# Editing a nanobody against a phosphopantetheine attachment site

Our target is a phosphopantetheine attachment site protein from Actinomycetes: MIDTSTGSTPQPAFDPAPRQPTAESLARWLVQHVAAYTRLSADAIDRTAPLTGYGLDSVAALSLCGDIEDEFDLAVEPTVAWDHPTVEALVAYLLDALGPRPETA

Our starting nanobody: QVQLVESGGGLVQSGDSLRLSCTASGRTFSKLVLGWYRQAPGKRRELVADIFSRGSKYYADSVKGRFTISRDNTKDTVYLQMNSLKPEDTAVYYCNAEDIRERADYWGKGTQVTVSS

The predicted pose of the binder on its target:
Amino acid sequence: MIDTSTGSTPQPAFDPAPRQPTAESLARWLVQHVAAYTRLSADAIDRTAPLTGYGLDSVAALSLCGDIEDEFDLAVEPTVAWDHPTVEALVAYLLDALGPRPETA
Amino acid sequence: QVQLVESGGGLVQSGDSLRLSCTASGRTFSKLVLGWYRQAPGKRRELVADIFSRGSKYYADSVKGRFTISRDNTKDTVYLQMNSLKPEDTAVYYCNAEDIRERADYWGKGTQVTVSS
């Protein structure tokens, strides 16, 4: 079988619209960590605003670098939060460091 | 490749609790970002909660305070504890696993949760 019904009857319980791009996961993760380091609500963190505007100091920036390496197994420069000073810029940098999305199979 | 199997859905009444489970197989579970999405009839699939490998968690505003995500890496399982259920929580709930390093994600087939008033 199985089931022509397996292949021929779309189940209402399954919708194959994947909406989990790596960029969005990285952005959510970064916002949560910046919010934690600065003692702000995650809702207060604008992904396009400079992180220094939230009071992210050099100790927090180094902590972010270490947390990125621990979470994502990426080697990043200790200056990463200064070189890429917004959540959006950090996401772009990290995506480049991760390499292209595997397209085939 | 990661295969995900959800369980724990069902029909409950408003105010009840339900616990969803999702068991993964096929690669190192502890490195994955694990999440629950839901899709109600006629609506887009939305992220409900996720949990990163080191425990950082996110919740949608509509479920904060009522739902709790957790993971048990020894059982390769992620859980969604859903308390104080409301009719608007009715949806198919999908497990998602994302391998950030490999830029790949995997989906379960979903489990129906129906909350009657």

The site is mostly helical, spanning the target's Pro21 to His33, Asp70 to Leu74 and Leu95 to Pro102. Numbering is sequential along each chain, not an antibody scheme, and every edit is in the binder. All structures and outcomes here are computed, not measured, so each effect on binding is a model's prediction.

## Val33→Leu/Asp105→Glu

Neither Val33 in CDR1 nor Asp105 in CDR3 steadily contacts the target. The mutant ranks better than the start and becomes the running best. Leu33 only grazes the target's Ser25 and Arg28, while Glu105 forms a salt bridge with its Arg19 and rests against Pro21. The longer acid probably supplies reach, though neither edit is isolated.

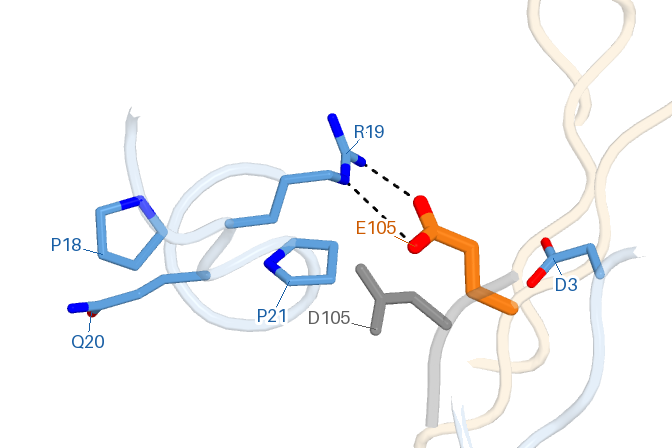
Asp105→Glu near the target's Arg19 and Pro21, with the old side chain gray, the new orange and target residues blue. Dashes in these pictures mark polar contacts in a single prediction; a bond that most other predictions lack is treated as absent in the text.

## Arg54→Tyr/Ser56→Leu

In CDR2, Arg54 lies against the target's Asp70 and Glu71, and Ser56 brushes its Gln32 and His33. This mutant ranks far worse than the running best. No reliable binding arrangement emerges, so contacts cannot tell us why.

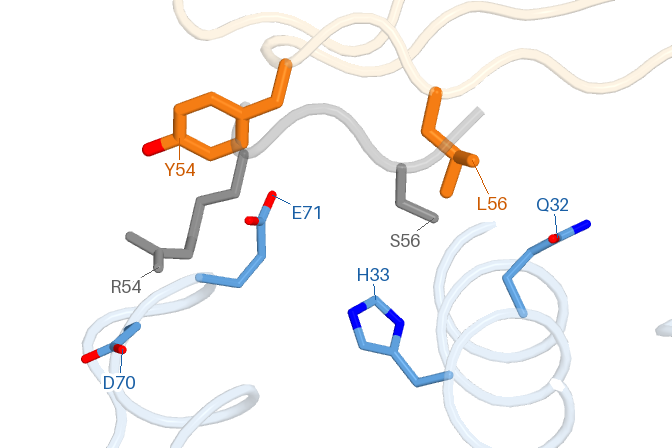
Arg54→Tyr/Ser56→Leu with the target's Gln32, His33, Asp70 and Glu71.

## Arg54→Ser

Now Arg54 alone changes, beside those same target acids. Predicted affinity decreases. Ser54 hydrogen-bonds to the target's Glu71, but the binder moves and Glu105 loses its salt bridge. A long, positive side chain seems to suit this acidic patch better.

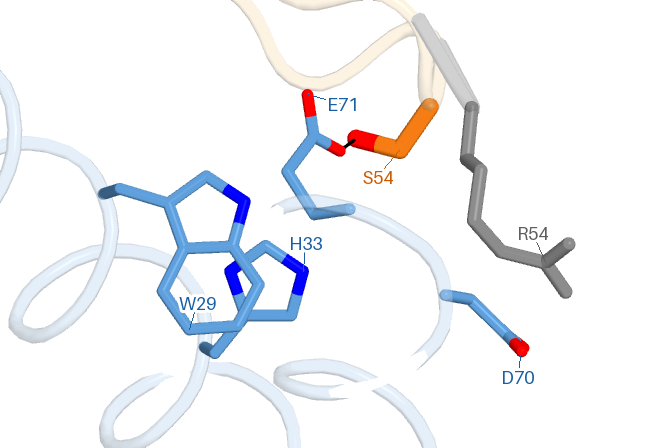
Arg54→Ser beside the target's Asp70 and Glu71.

## Phe52→Leu/Ser53→Gly/Glu105→Trp

Phe52 in CDR2 nestles against the target's Ser25, Trp29 and Glu71; Ser53 hydrogen-bonds to that Glu71, and Glu105 pairs with the target's Arg19. The mutant is far inferior by the score, with no dependable placement. Removing a ring, a hydroxyl and a charge together leaves the cause unresolved.

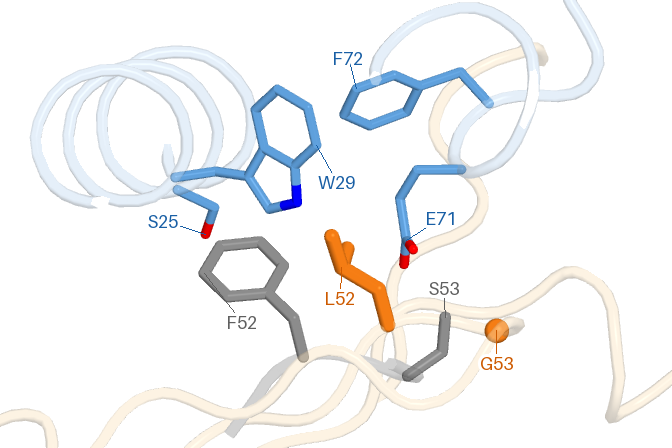
Phe52→Leu/Ser53→Gly with the target's Ser25, Trp29, Glu71 and Phe72.

## Ser56→Phe

Ser56, in light contact with the target's Gln32 and His33, changes by itself. This is predicted to impair binding severely. Phe56 does lean on His33, but the binder is displaced and Glu105's salt bridge goes. The ring probably needs more room than it has.

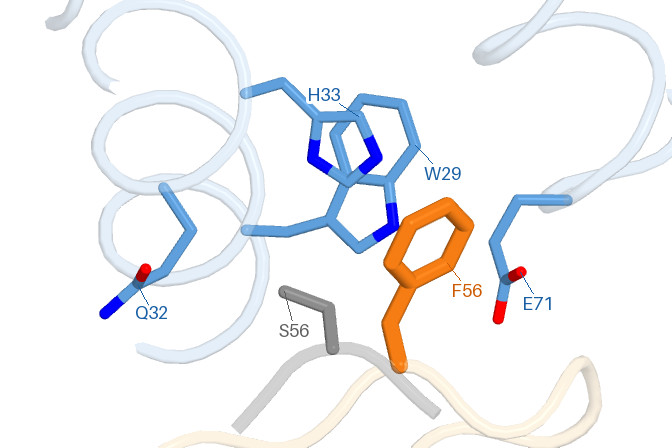
Ser56→Phe near the target's Gln32 and His33.

## Phe52→Ile/Tyr106→Ala

Phe52 meets the target's Ser25, Trp29 and Glu71, whereas Tyr106 in CDR3 has no regular partner. The pair ranks far worse. Ile52 keeps only Trp29, and the repositioned binder loses Ser53's backbone bond, although Arg54 finds the target's Asp67. A branched side chain may substitute poorly for a flat ring, but Tyr106 could matter too.

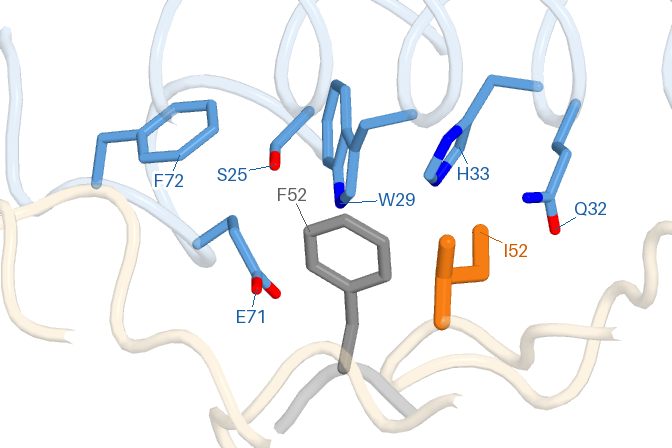
Phe52→Ile among the target's Ser25, Trp29 and Glu71.

## Arg101→Gly

The binder's Arg101, in CDR3, skims the target's Phe72, Asp73 and Leu98. With glycine, predicted affinity decreases. Only a faint touch on Leu98 remains, and Glu105's salt bridge disappears despite gains elsewhere. Lost charge near Asp73, or a looser loop, could explain it.

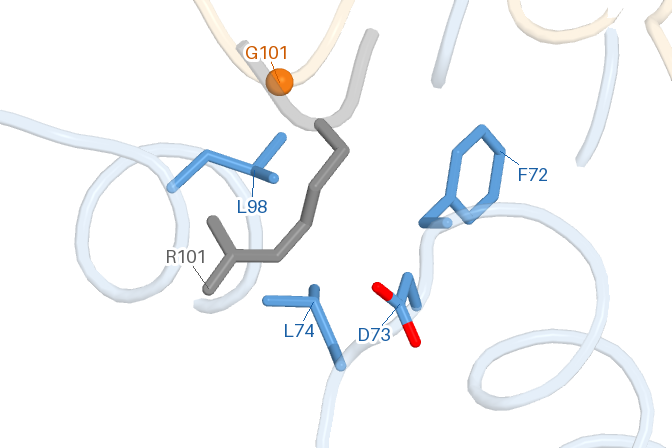
Arg101→Gly near the target's Phe72, Asp73 and Leu98.

## Arg103→Asn

Arg103 in CDR3 hydrogen-bonds to the target's Gly99 backbone and lies along the target's Arg101. The mutant ranks worse. Asn103 just reaches the target's Thr22, and as the binder resettles, Glu98 loses its hydrogen bonds to that threonine. Asparagine is probably too short to hold the Gly99 contact.

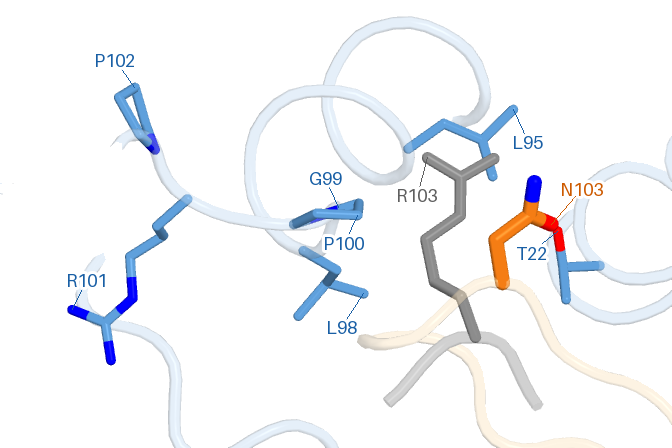
Arg103→Asn with the target's Thr22, Gly99 and Arg101.

## Leu33→Phe/Arg101→Asp/Arg103→Leu

The binder's Leu33 and Arg101 make only glancing contacts, while Arg103 bonds to the target's Gly99. Predicted affinity decreases sharply. Phe33 gains the target's Phe72, but Asp101 and Leu103 hardly engage, and the binder moves, separating Phe52 from the target's Glu71. Losing both arginines may contribute, though we cannot apportion the effect.

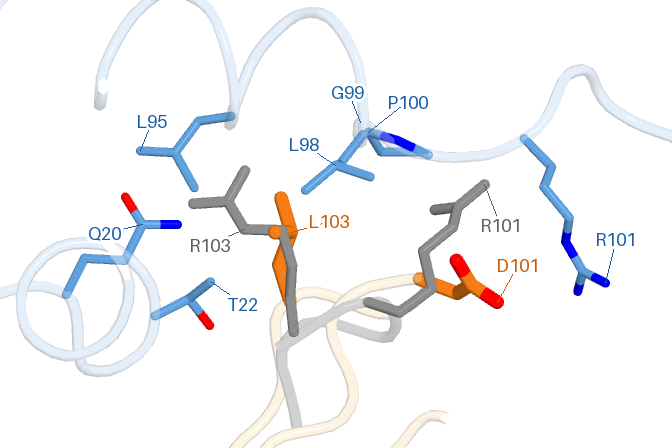
Arg101→Asp/Arg103→Leu with the target's Thr22, Leu98, Gly99 and Pro100.

## Arg103→His

Again we start from Arg103's hold on the target's Gly99 and Arg101. Histidine is far inferior by the score. It sits loosely near the target's Thr22, Leu95 and Gly99, and the binder slides, losing salt bridges from Lys64 and Glu105. Like asparagine, it seems to lack arginine's reach.

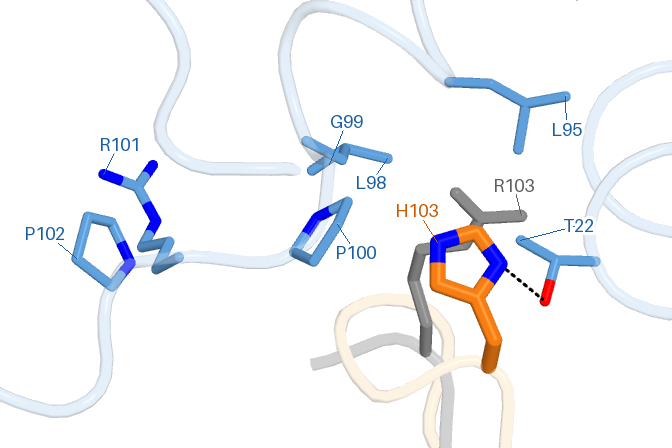
Arg103→His near the target's Thr22, Leu95 and Gly99.

## Arg101→Leu

The binder's Arg101 still lightly contacts the target's Phe72, Asp73 and Leu98. Leucine is predicted to impair binding. It fits against Phe72 with no losses elsewhere, so contacts alone do not explain this. As with glycine, the missing positive charge may matter.

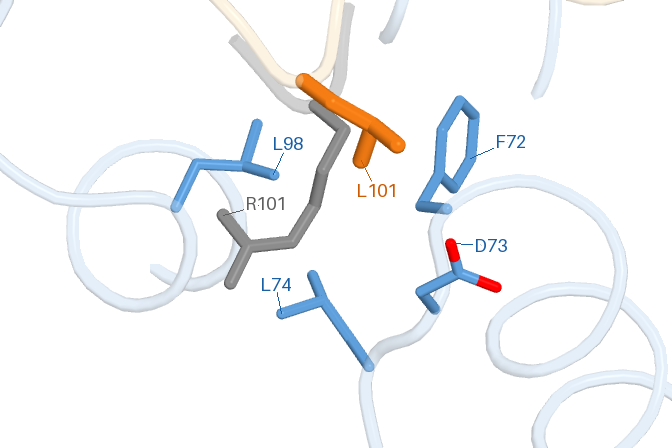
Arg101→Leu beside the target's Phe72 and Asp73.

## Ser53→Ala

Ser53 hydrogen-bonds to the target's Glu71 through both backbone and side chain. Predicted affinity increases, and this mutant becomes the running best. Ala53 keeps the backbone bond, while framework Lys64 loses its salt bridge to the target's Asp43. The hydroxyl appears dispensable, but the contacts do not explain the gain.

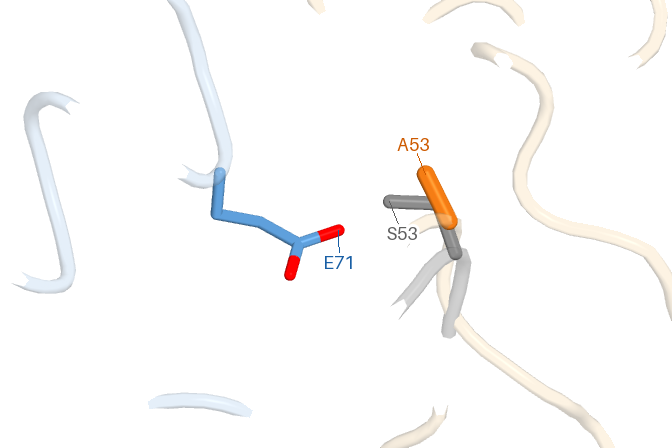
Ser53→Ala beside the target's Glu71.

## Thr28→Gly/Ser56→Thr/Ala104→Val

Thr28 in CDR1 and Ala104 in CDR3 lack steady partners; Ser56 now hydrogen-bonds to the target's Gln32. The mutant is superior by the score, so all three edits carry forward. Thr56 fits against the target's Trp29 and Gln32 and hydrogen-bonds to His33. Gly28 stays unengaged, Val104 brushes the target's Pro102, and Lys57 loses a backbone bond. Threonine's extra methyl plausibly fills a small gap, though the credit belongs to the combination.

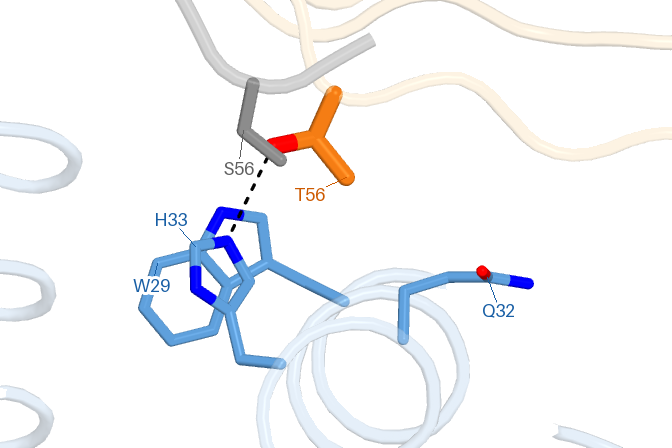
Ser56→Thr with the target's Trp29, Gln32 and His33.

## Asp50→Leu/Ala53→Arg/Arg101→Asn

Asp50 in CDR2 forms a salt bridge with the target's Arg28, Ala53 bonds to its Glu71, and the binder's Arg101 now rests on the target's Leu74. The mutant ranks worse. Arg53 gains a salt bridge to the target's Asp73 and Asn101 bonds to its Phe72 backbone, but Leu50 scarcely meets Arg28. The new bonds may not repay the lost charge pair.

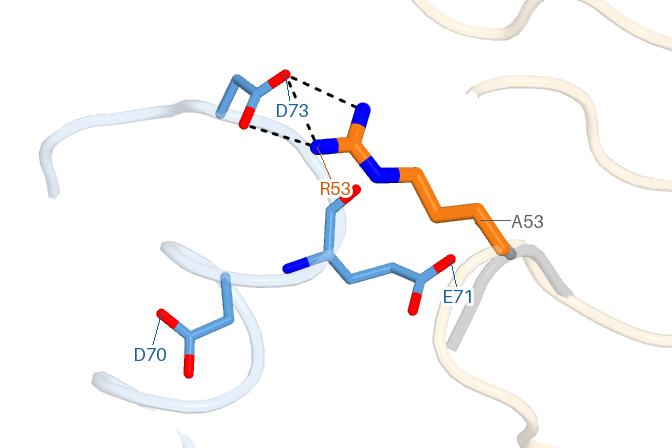
Ala53→Arg with the target's Asp70, Glu71 and Asp73.

## Phe52→Leu

This time Phe52, against the target's Ser25, Trp29 and Glu71, changes alone. Predicted affinity decreases steeply, and the model cannot place the binder reliably. Leucine is hydrophobic too, so the ring's size and flat shape probably matter.

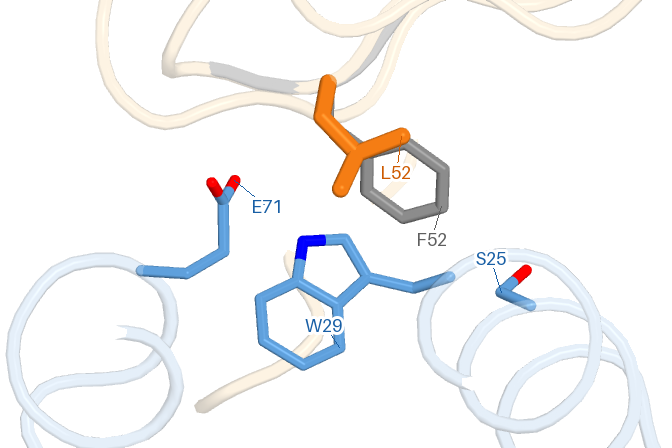
Phe52→Leu laid onto the earlier design's pose, with the target's Ser25, Trp29 and Glu71.

## Leu33→Trp/Thr56→Tyr/Tyr58→Trp

Leu33 grazes the target's Ser25 and Arg28, Thr56 engages its Trp29, Gln32 and His33, and Tyr58 in CDR2 lies against its Arg28. The mutant ranks far worse. Trp33 spreads from the target's Ser25 to Phe72, Tyr56 extends to its Ala36, and Trp58 keeps Arg28. But the binder moves, and Phe52 and Ala53 lose their grip on the target's Glu71. The added bulk may pry CDR2 out of place.

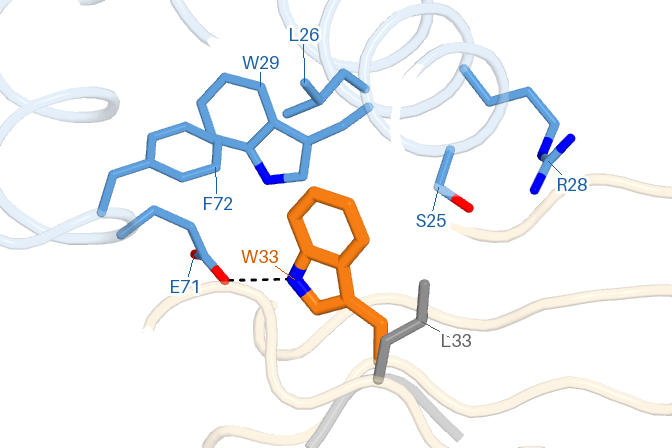
Leu33→Trp among the target's Ser25, Trp29, Glu71 and Phe72.

## Phe52→Tyr/Arg54→Tyr/Arg103→Val

Phe52 and Arg54 flank the target's Glu71, while Arg103 contacts its Leu98, Gly99 and Arg101. These edits are predicted to impair binding greatly. Tyr52 bonds to the backbone of the target's Ser25 and Trp29, Tyr54 stays by its acids, and Val103 turns to its Thr22. The binder is displaced and Glu105 loses its salt bridge. Earlier mutants make both arginines suspects; Tyr52's share is unknown.

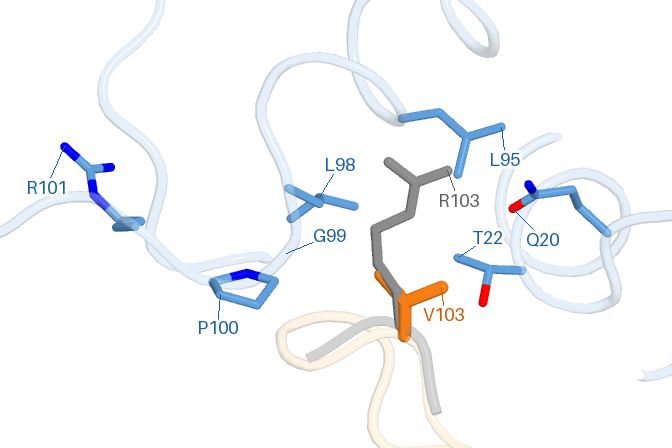
Arg103→Val with the target's Thr22, Leu98 and Gly99.

## Tyr58→Arg

Tyr58 lies against the target's Arg28. With arginine here, the mutant is far inferior by the score, and its placement is uncertain. Plausibly, a favorable pairing of ring and cation gives way to repulsion between like charges.

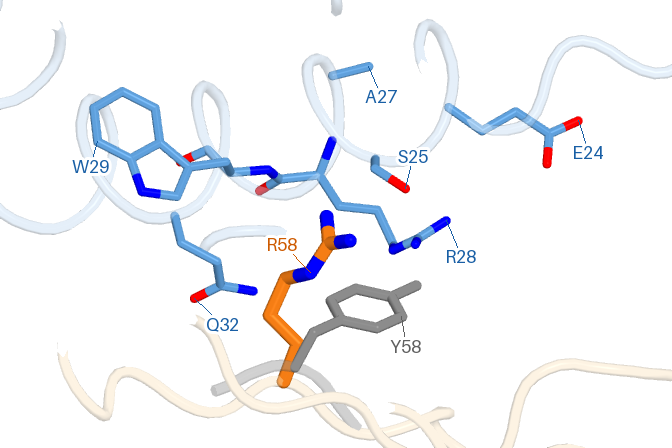
Tyr58→Arg laid onto the earlier design's pose, near the target's Arg28.

## What this target wants

The overall best carries Thr28→Gly/Val33→Leu/Ser53→Ala/Ser56→Thr/Ala104→Val/Asp105→Glu. It ranks far better than the start, with a confidently predicted interface.

Its sequence: QVQLVESGGGLVQSGDSLRLSCTASGRGFSKLLLGWYRQAPGKRRELVADIFARGTKYYADSVKGRFTISRDNTKDTVYLQMNSLKPEDTAVYYCNAEDIRERVEYWGKGTQVTVSS

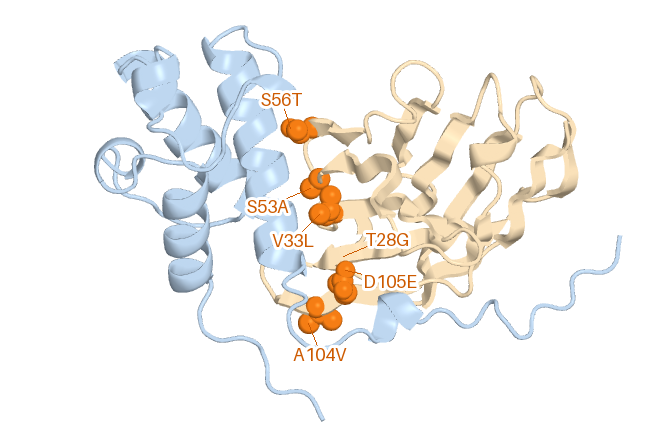
The final complex, target pale blue and binder pale orange, with side chains that differ from the start as orange spheres.

The predictions favor a CDR2 built around Phe52, against the target's Ser25, Trp29 and Glu71. Alanine suits position 53, where the backbone does the bonding, and Arg54 suits the target's Asp70 and Glu71. Position 56 appears to want something small and polar, like threonine. The target's Arg28 is met by an acid, Asp50, and a ring, Tyr58.

In CDR3, the predictions favor keeping arginine at 101 and 103, the latter reaching the target's Gly99 backbone. Glu105 pairs with the target's Arg19, and Glu98, never edited, hydrogen-bonds to its Thr22 and Ser25.

They disfavor aliphatic replacements at 52, bulk at 56, positive charge at 58 and shorter side chains at 103. Large rings at 33 also fare poorly, though only combinations test them. New contacts seem to be a poor trade when they displace the binder.